Client: How can a small binder hold on to a surface crowded with arginines, whose long, flexible side chains end in positive charges? The site is on dTTP/UTP pyrophosphatase from Mycoplasmatota, and my minibinder has 89 residues.

Target sequence: MKDNLKIILGSKSPRRRELLTQMGYKFSTEPIEIDEAVASYENVRDYVRQIAARKGRIISQKHPDDLVICADTIVALGETIFEKPKDQEDARRMIKALAGRSHDVFTAVFLKLEEQEKTFIVRTRVEIDSMTDDEIEAYVSTDEPYDKAGAYAIQGQFGKYIKGIRGDYYNVMGLPICRLHREIEKFFGE

Starting binder: SEEAEKEAKLQEQLESAREIFQEHQDDYEEIIEIGDAKAAEFYVEFLKEDIEAIRKKIKSDSPEYLELMKKFYELLEKLKELYEKIKNQ

Predicted starting complex, target first:
């Protein structure tokens, strides 16, 4: 990694900022919001890939000489996509659907520097314990659900309901730092 | 035409499946470097699931599809062999 390379993180997520910092990188953040309506997609991976790439290409136009990193994270139960809940009723619906089941978390990460571009996806499977209606109500009444895909945070209060994971823990937080490290190395060929 | 739309749909499906293949190829390469038996087991199951989903969704006899599925099955065999090697260390 060249020390004078400027890195732009195209994200508002405090979690992604923390994770990229944990990797030892210096970077600037460029928040971005786009319309997440995807006209067509073949599967949930295609959906999340399109969102990450759309964000990344917009940021890259503003920063053509910098390494741009963008990501998007979804919670998927089969082909059903859970994004951030709109309100408490939406959060309740999401948690009720996920409780007592296993689901997948997909994070798509977009990388671009000049003409070199790559988008990759990381999958982690999460198993959630059974939850009573009272436990669900208590949780969605907190502030935690509302900026998280699937209405939960593995690193927060919801952690006591997570029976286990198969894959990368940081991927569930929103940035798969192990794979990202590898992809950055490949990107520069060093 | 209906034939042109069907072919365009197939090409979109194949491109999406190639991206899934690359995801699994990247996972395989990571396991070679790390040597984690639990990760290898999970990735075998994930690859099996994706192969089945692709088979159910894409109905084609095209050479492109058949060659792509051959690559998926070859990767699955390589991943299974890697898992067994790591597990027996």
């Amino acid at each position: 990694m060249k020390d004078n390379l400027k890195i732009i993180l195209g994200s508002k997520s405090p979690r992604r900022r923390e994770l990229l910092t944990q990797m030892g990188y210096k970077f600037s953040t460029e928040p971005i919001e786009i319309d997440e309506a995807v006209a067509s997609y073949e599967n949930v991976r295609d959906y999340v890939r399109q969102i990450a790439a759309r964000k990344g290409r917009i940021i890259s136009q503003k920063h053509p000489d910098d390494l741009v990193i963008c990501a998007d994270t979804i919670v998927a139960l089969g082909e059903t996509i859970f994004e951030k809940p709109k309100d408490q009723e939406d959060a309740r619906r999401m948690i009720k659907a996920l409780a007592g089941r296993s689901h997948d978390v997909f994070t798509a990460v977009f990388l671009k520097l000049e003409e070199q571009e790559k988008t990759f996806i990381v999958r982690t499977r999460v198993e959630i314990d059974s939850m009573t209606d009272d436990e669900i109500e208590a949780y969605v009444s907190t502030d935690e659900p509302y900026d998280k895909a699937g209405a939960y945070a593995i690193q927060g209060q919801f952690g006591k309901y997570i029976k286990g994971i198969r894959g990368d823990y940081y991927n569930v937080m929103g940035l798969p730092i192990c794979r990202l490290h590898r992809e950055i190395e490949k990107f520069f060929g060093e | 035409s209906e034939e042109a739309e069907k072919e365009a749909k197939l090409q979109e499906q194949l491109e999406s499946a190639r991206e899934i293949f690359q995801e699994h190829q990247d996972d395989y390469e990571e396991i070679i470097e790390i040597g984690d038996a639990k990760a290898a087991e999970f990735y075998v199951e994930f690859l099996k699931e994706d192969i089945e989903a692709i088979r159910k969704k894409i109905k084609s006899d095209s050479p492109e599809y058949l060659e792509l599925m051959k690559k998926f099955y070859e990767l699955l065999e390589k991943l299974k062999e890697l898992y067994e090697k790591i597990k027996n260390q």

Consultant: The binder meets that surface with helices 1 and 2. Every structure here is computed, and every outcome comes from comparing predicted interfaces, not from measurement. Each variant is judged against the current lead, initially your starting binder.

Client: Does Asp50→Glu make it a better or a worse binder?

Consultant: A far worse one, by prediction. Asp50, on helix 2, forms salt bridges with the target's Arg45 and Arg123. With glutamate, the binder has no reliable placement. The charge is unchanged, so the extra length probably fits poorly between those arginines.

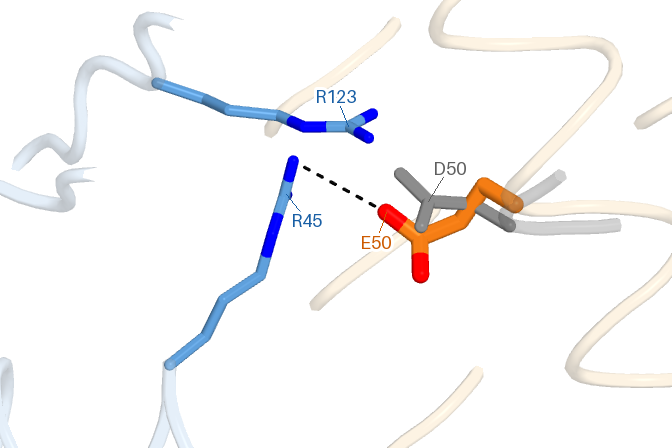
Asp50→Glu beside target Arg45 and Arg123, with the old side chain gray, the new one orange and target residues blue. These views use one predicted model apiece and draw its polar contacts as dashes; the text counts only contacts that most of the models share.

Client: Would the Asp26→Gly variant bind better or worse than the current lead?

Consultant: Far worse, the prediction says. Asp26, on helix 1, lies near the target's like-charged Glu183, yet removing it leaves no convincing binding arrangement. That contact doesn't explain the loss; flexible glycine may destabilize the helix.

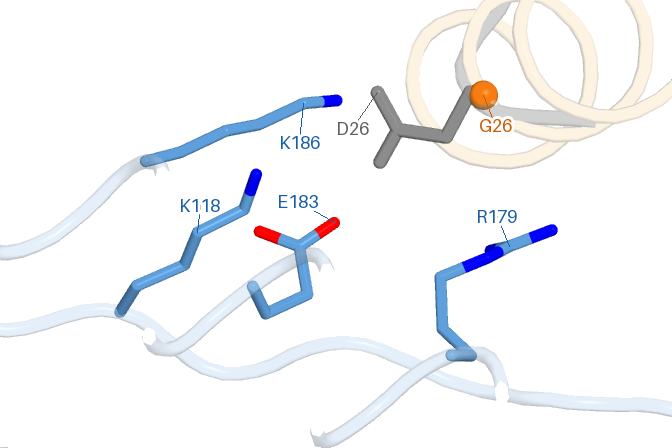
Asp26→Gly laid onto the earlier pose, near target Lys118, Arg179 and Glu183.

Client: Any binding penalty from Glu30→Asp?

Consultant: None is predicted, and no bonus either. Both acids pair with the target's Arg179 from helix 1, so this salt bridge seems to tolerate either length.

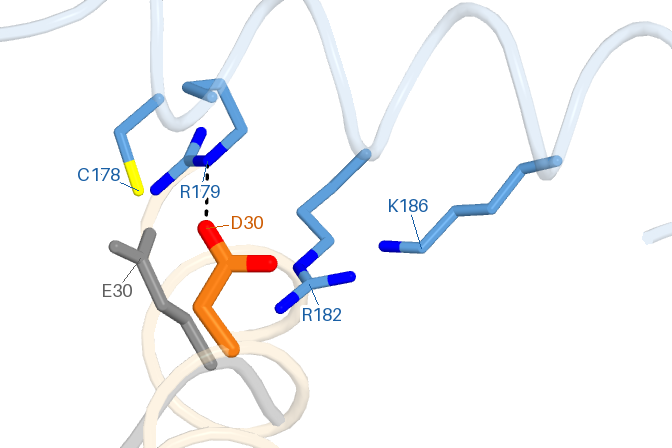
Glu30→Asp beside target Arg179 and Arg182.

Client: Glu23→Trp with Ile34→Trp: good idea or bad idea for binding?

Consultant: Bad idea; predicted binding drops. On helix 1, Glu23 lies against the target's Arg45 and pairs with its charge, while Ile34 rests on target Arg182. With both tryptophans, the binder's placement becomes uncertain. Bulk or the lost charge could be responsible, and neither edit can be singled out.

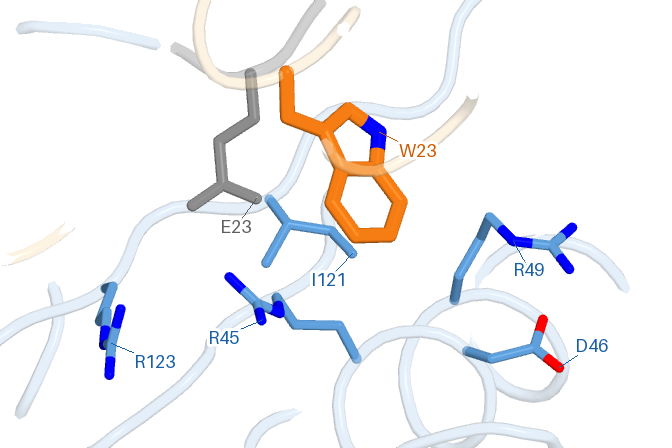
Glu23→Trp near target Arg45, Arg49 and Arg123.

Client: Do Glu23→Asp and His24→Tyr together make a better or a worse binder?

Consultant: A far better binder, as modelled. The shorter Asp23 forms salt bridges with both Arg45 and Arg49 of the target. His24 only grazes Arg45, whereas Tyr24 lies against it and hydrogen-bonds to it and to target Arg123. Farther along, the binder's Glu30 gains contacts with target Arg179 and Arg182. An acid beside an aromatic ring plausibly suits clustered arginines, though the credit belongs to the pair. Both edits carry forward into the current lead.

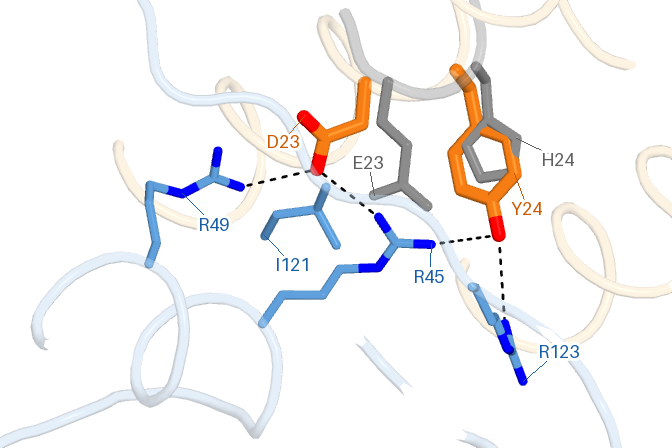
Glu23→Asp and His24→Tyr with target Arg45, Arg49 and Arg123.

Client: Would Ile20→Leu bind better or worse than that lead?

Consultant: It is expected to bind far worse. Either residue on helix 1 rests against the target's Arg45, but with leucine, the binder's Tyr24 loses its hydrogen bond to that arginine. Salt bridges from binder Asp26 to target Arg179 and binder Glu45 to target Arg166 also disappear. Isoleucine's shape may help seat the wider interface.

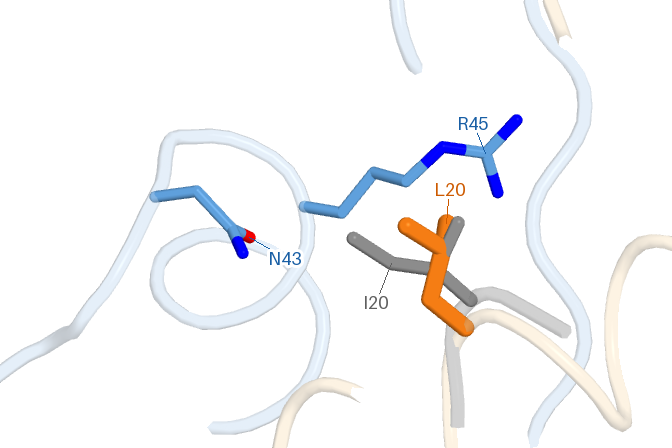
Ile20→Leu beside target Asn43 and Arg45.

Client: Any penalty from Tyr24→Ile with Glu33→Ser?

Consultant: Yes, a large predicted penalty. Tyr24's hydrogen bonds and packing vanish, as do the packing and salt bridge between Glu33, on helix 1, and the target's Arg182. Neither replacement keeps a consistent hold on the target, and their shares of the loss can't be separated.

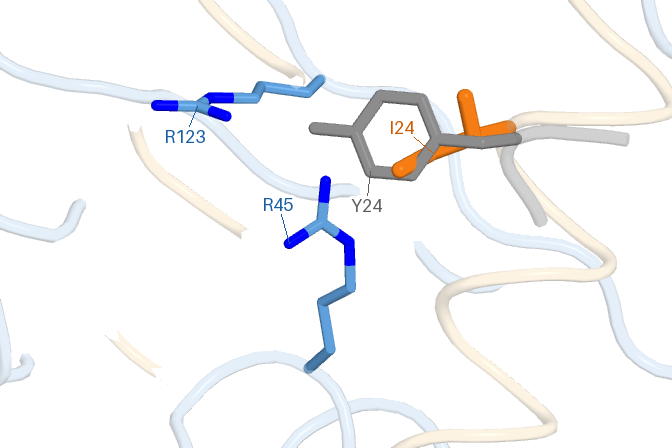
Tyr24→Ile near target Arg45 and Arg123.

Client: Glu30→Tyr: good idea or bad?

Consultant: Good idea; computed affinity rises sharply. In the current lead, Glu30 pairs with the target's Arg182 and Lys186 but sits near its Glu183. Tyrosine gives up those salt bridges while still lying against target Arg179 and Arg182. The binder's Glu33 switches from Arg182 to Lys186, and its Asp26 lets go of Arg179. A broad ring probably offers the arginines a better surface, and removing repulsion from Glu183 may help. This edit is kept.

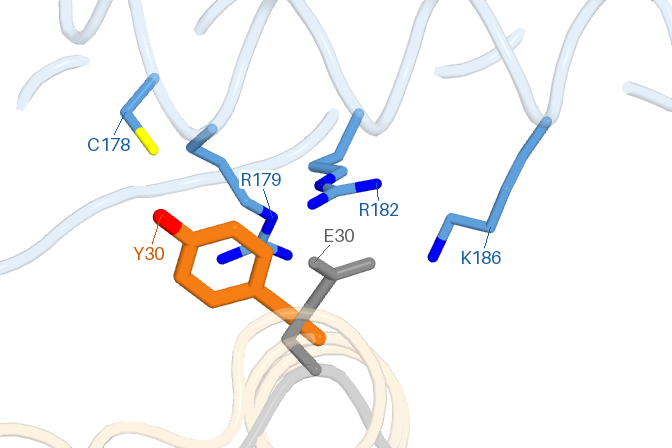
Glu30→Tyr among target Cys178, Arg179, Arg182 and Lys186.

Client: Is the binder better or worse with Ile20→Phe and Glu29→Asp?

Consultant: Worse, by prediction. Phe20 touches the target's Asn43 as well as Arg45, but binder Tyr24 loses its hydrogen bond to target Arg123. Position 29, on helix 1, goes from no lasting contact to brushing target Lys186. The larger ring may disturb its neighbours, although neither edit is isolated.

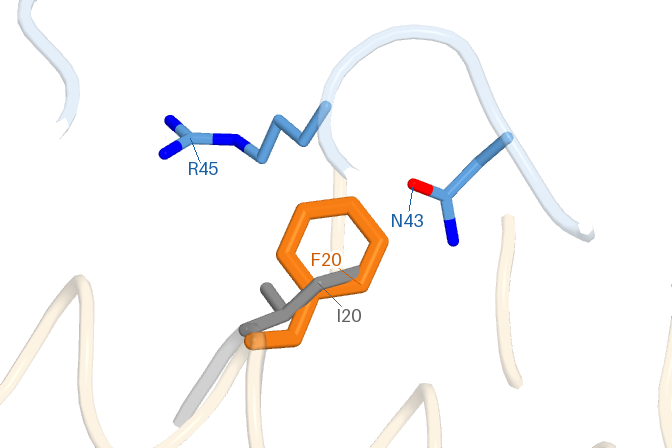
Ile20→Phe beside target Asn43 and Arg45.

Client: Would Asp26→Arg bind better or worse than the current lead?

Consultant: Neither; predicted binding is about the same. Asp26 now pairs with the target's Lys118, while arginine only skims that residue and others nearby. The acid seems dispensable, which fits a backbone explanation for the glycine result. Asp26 stays.

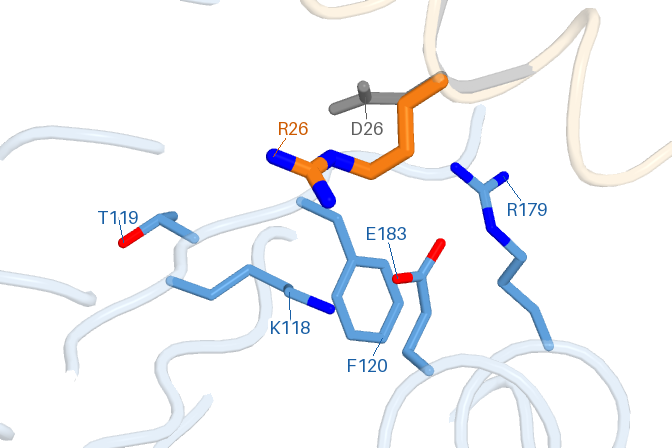
Asp26→Arg near target Lys118, Arg179 and Glu183.

Client: Does Glu29→Trp cost any binding?

Consultant: No, and it adds none in the prediction. Unlike glutamate, tryptophan settles against the target's Arg182, Glu183 and Lys186, while binder Glu33 moves from Lys186 back to Arg182. More contact need not mean a better design, and the edit isn't kept.

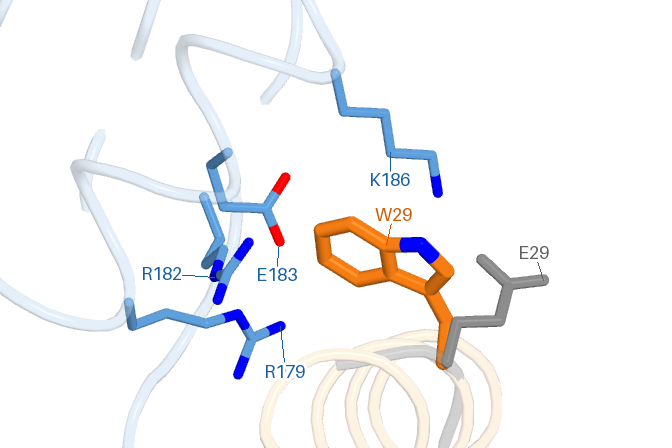
Glu29→Trp with target Arg182, Glu183 and Lys186.

Client: Gln13→Lys plus Tyr30→Val: good idea or bad?

Consultant: Bad idea; modelled binding falls. Position 13, on helix 1, hardly reaches the target's Glu42 either way, but the binder's Lys9 and Lys57 lose their salt bridges to it. Val30 keeps contact with target Arg179 and loses Arg182. Valine may be too small to span both, though either edit could contribute.

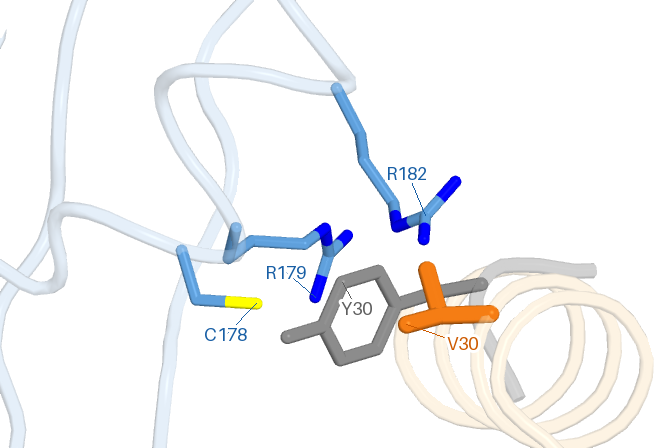
Tyr30→Val beside target Cys178, Arg179 and Arg182.

Client: Does Tyr24→Gln make a better or a worse binder?

Consultant: Neither; it is predicted to stay comparable. Glutamine only brushes the target's Arg45, giving up tyrosine's packing there and its hydrogen bonds to Arg45 and Arg123. Those contacts therefore look less essential in this lead than their appearance suggests. Tyr24 remains.

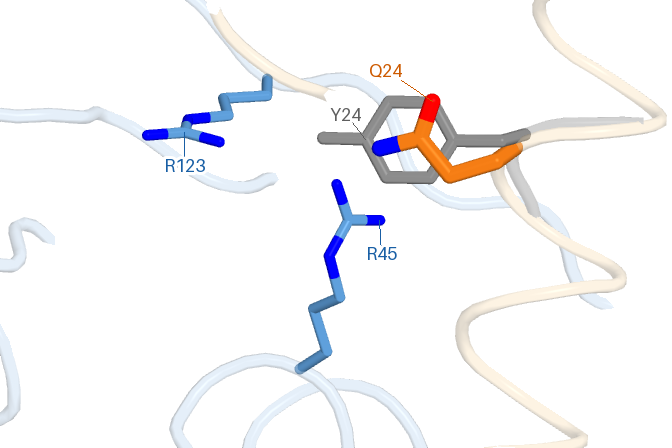
Tyr24→Gln near target Arg45 and Arg123.

Client: Would the Phe46→Trp variant bind better or worse?

Consultant: About the same, as computed. Phe46, on helix 2, lies against the target's Arg123 and Arg125. Tryptophan keeps both and reaches target Arg166 too. The smaller ring apparently suffices, and it stays.

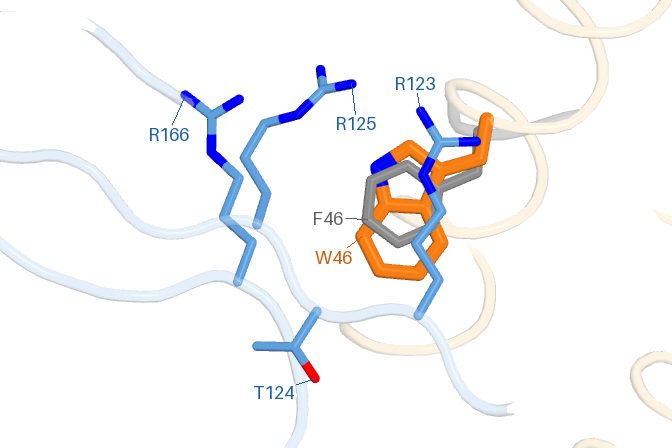
Phe46→Trp with target Arg123, Arg125 and Arg166.

Client: Any penalty from Tyr30→Phe?

Consultant: None expected, nor any bonus. Phenylalanine keeps the packing against target Arg179 and Arg182 and adds Cys178. This suggests that the ring matters more than the hydroxyl. The current lead keeps tyrosine.

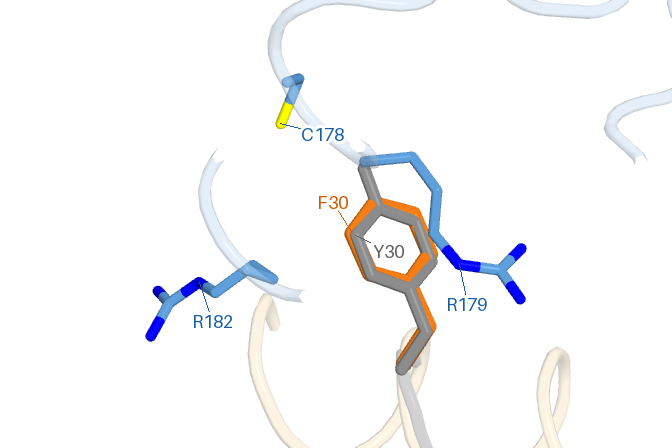
Tyr30→Phe beside target Cys178, Arg179 and Arg182.

Client: Glu12→Leu: good idea or bad?

Consultant: Neither, really; predicted binding holds steady. Glu12, on helix 1, sits near the target's like-charged Glu42, which leucine scarcely touches. Any repulsion there seems to cost little, and the edit isn't carried forward.

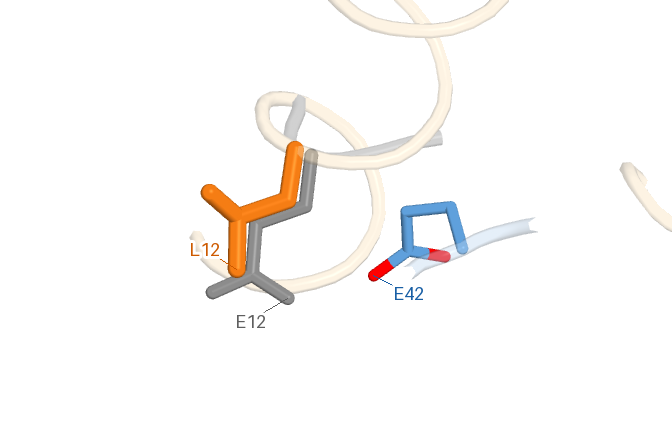
Glu12→Leu near target Glu42.

Client: Which design comes out best overall?

Consultant: The one carrying Glu23→Asp, His24→Tyr and Glu30→Tyr. It is predicted to bind far better than the start, with a confidently modelled interface.

Its sequence: SEEAEKEAKLQEQLESAREIFQDYQDDYEYIIEIGDAKAAEFYVEFLKEDIEAIRKKIKSDSPEYLELMKKFYELLEKLKELYEKIKNQ

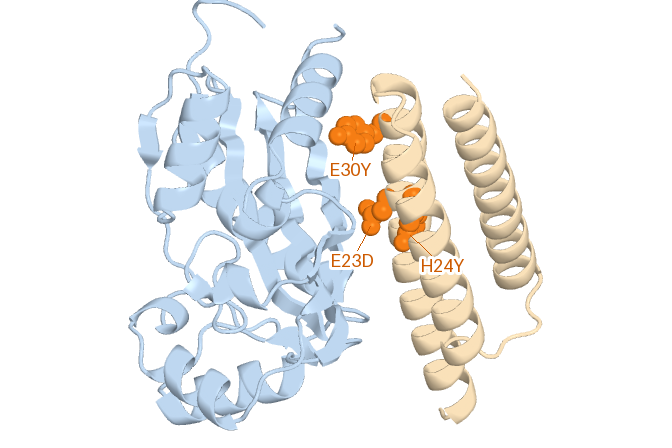
The whole final complex, with the target pale blue, the binder pale orange and side chains that differ from the start as orange spheres.

Client: So what does this target want from a binder?

Consultant: The predictions favor acids that meet its arginines' charges, together with rings that lie against their side chains. Around target Arg45, Arg49 and Arg123, that means binder Ile20, the short acid Asp50, and Asp23 with Tyr24, although glutamine also serves at 24. Against target Arg179 and Arg182, they favor tyrosine or phenylalanine at binder position 30. Against target Arg123 and Arg125, either phenylalanine or tryptophan serves at binder position 46.

The binder's Glu19, Asp27, Glu33 and Glu49 supply further salt bridges, its Phe42 rests on target Arg166, and its Lys9 and Lys57 pair with target Glu42, though no variant isolates their worth. Binder positions 12 and 29 appear more forgiving. The predictions argue against lengthening Asp50, reshaping Ile20 or putting glycine at 26. Evidence from paired edits also discourages tryptophans at 23 and 34, Ile24 with Ser33, and Lys13 with Val30.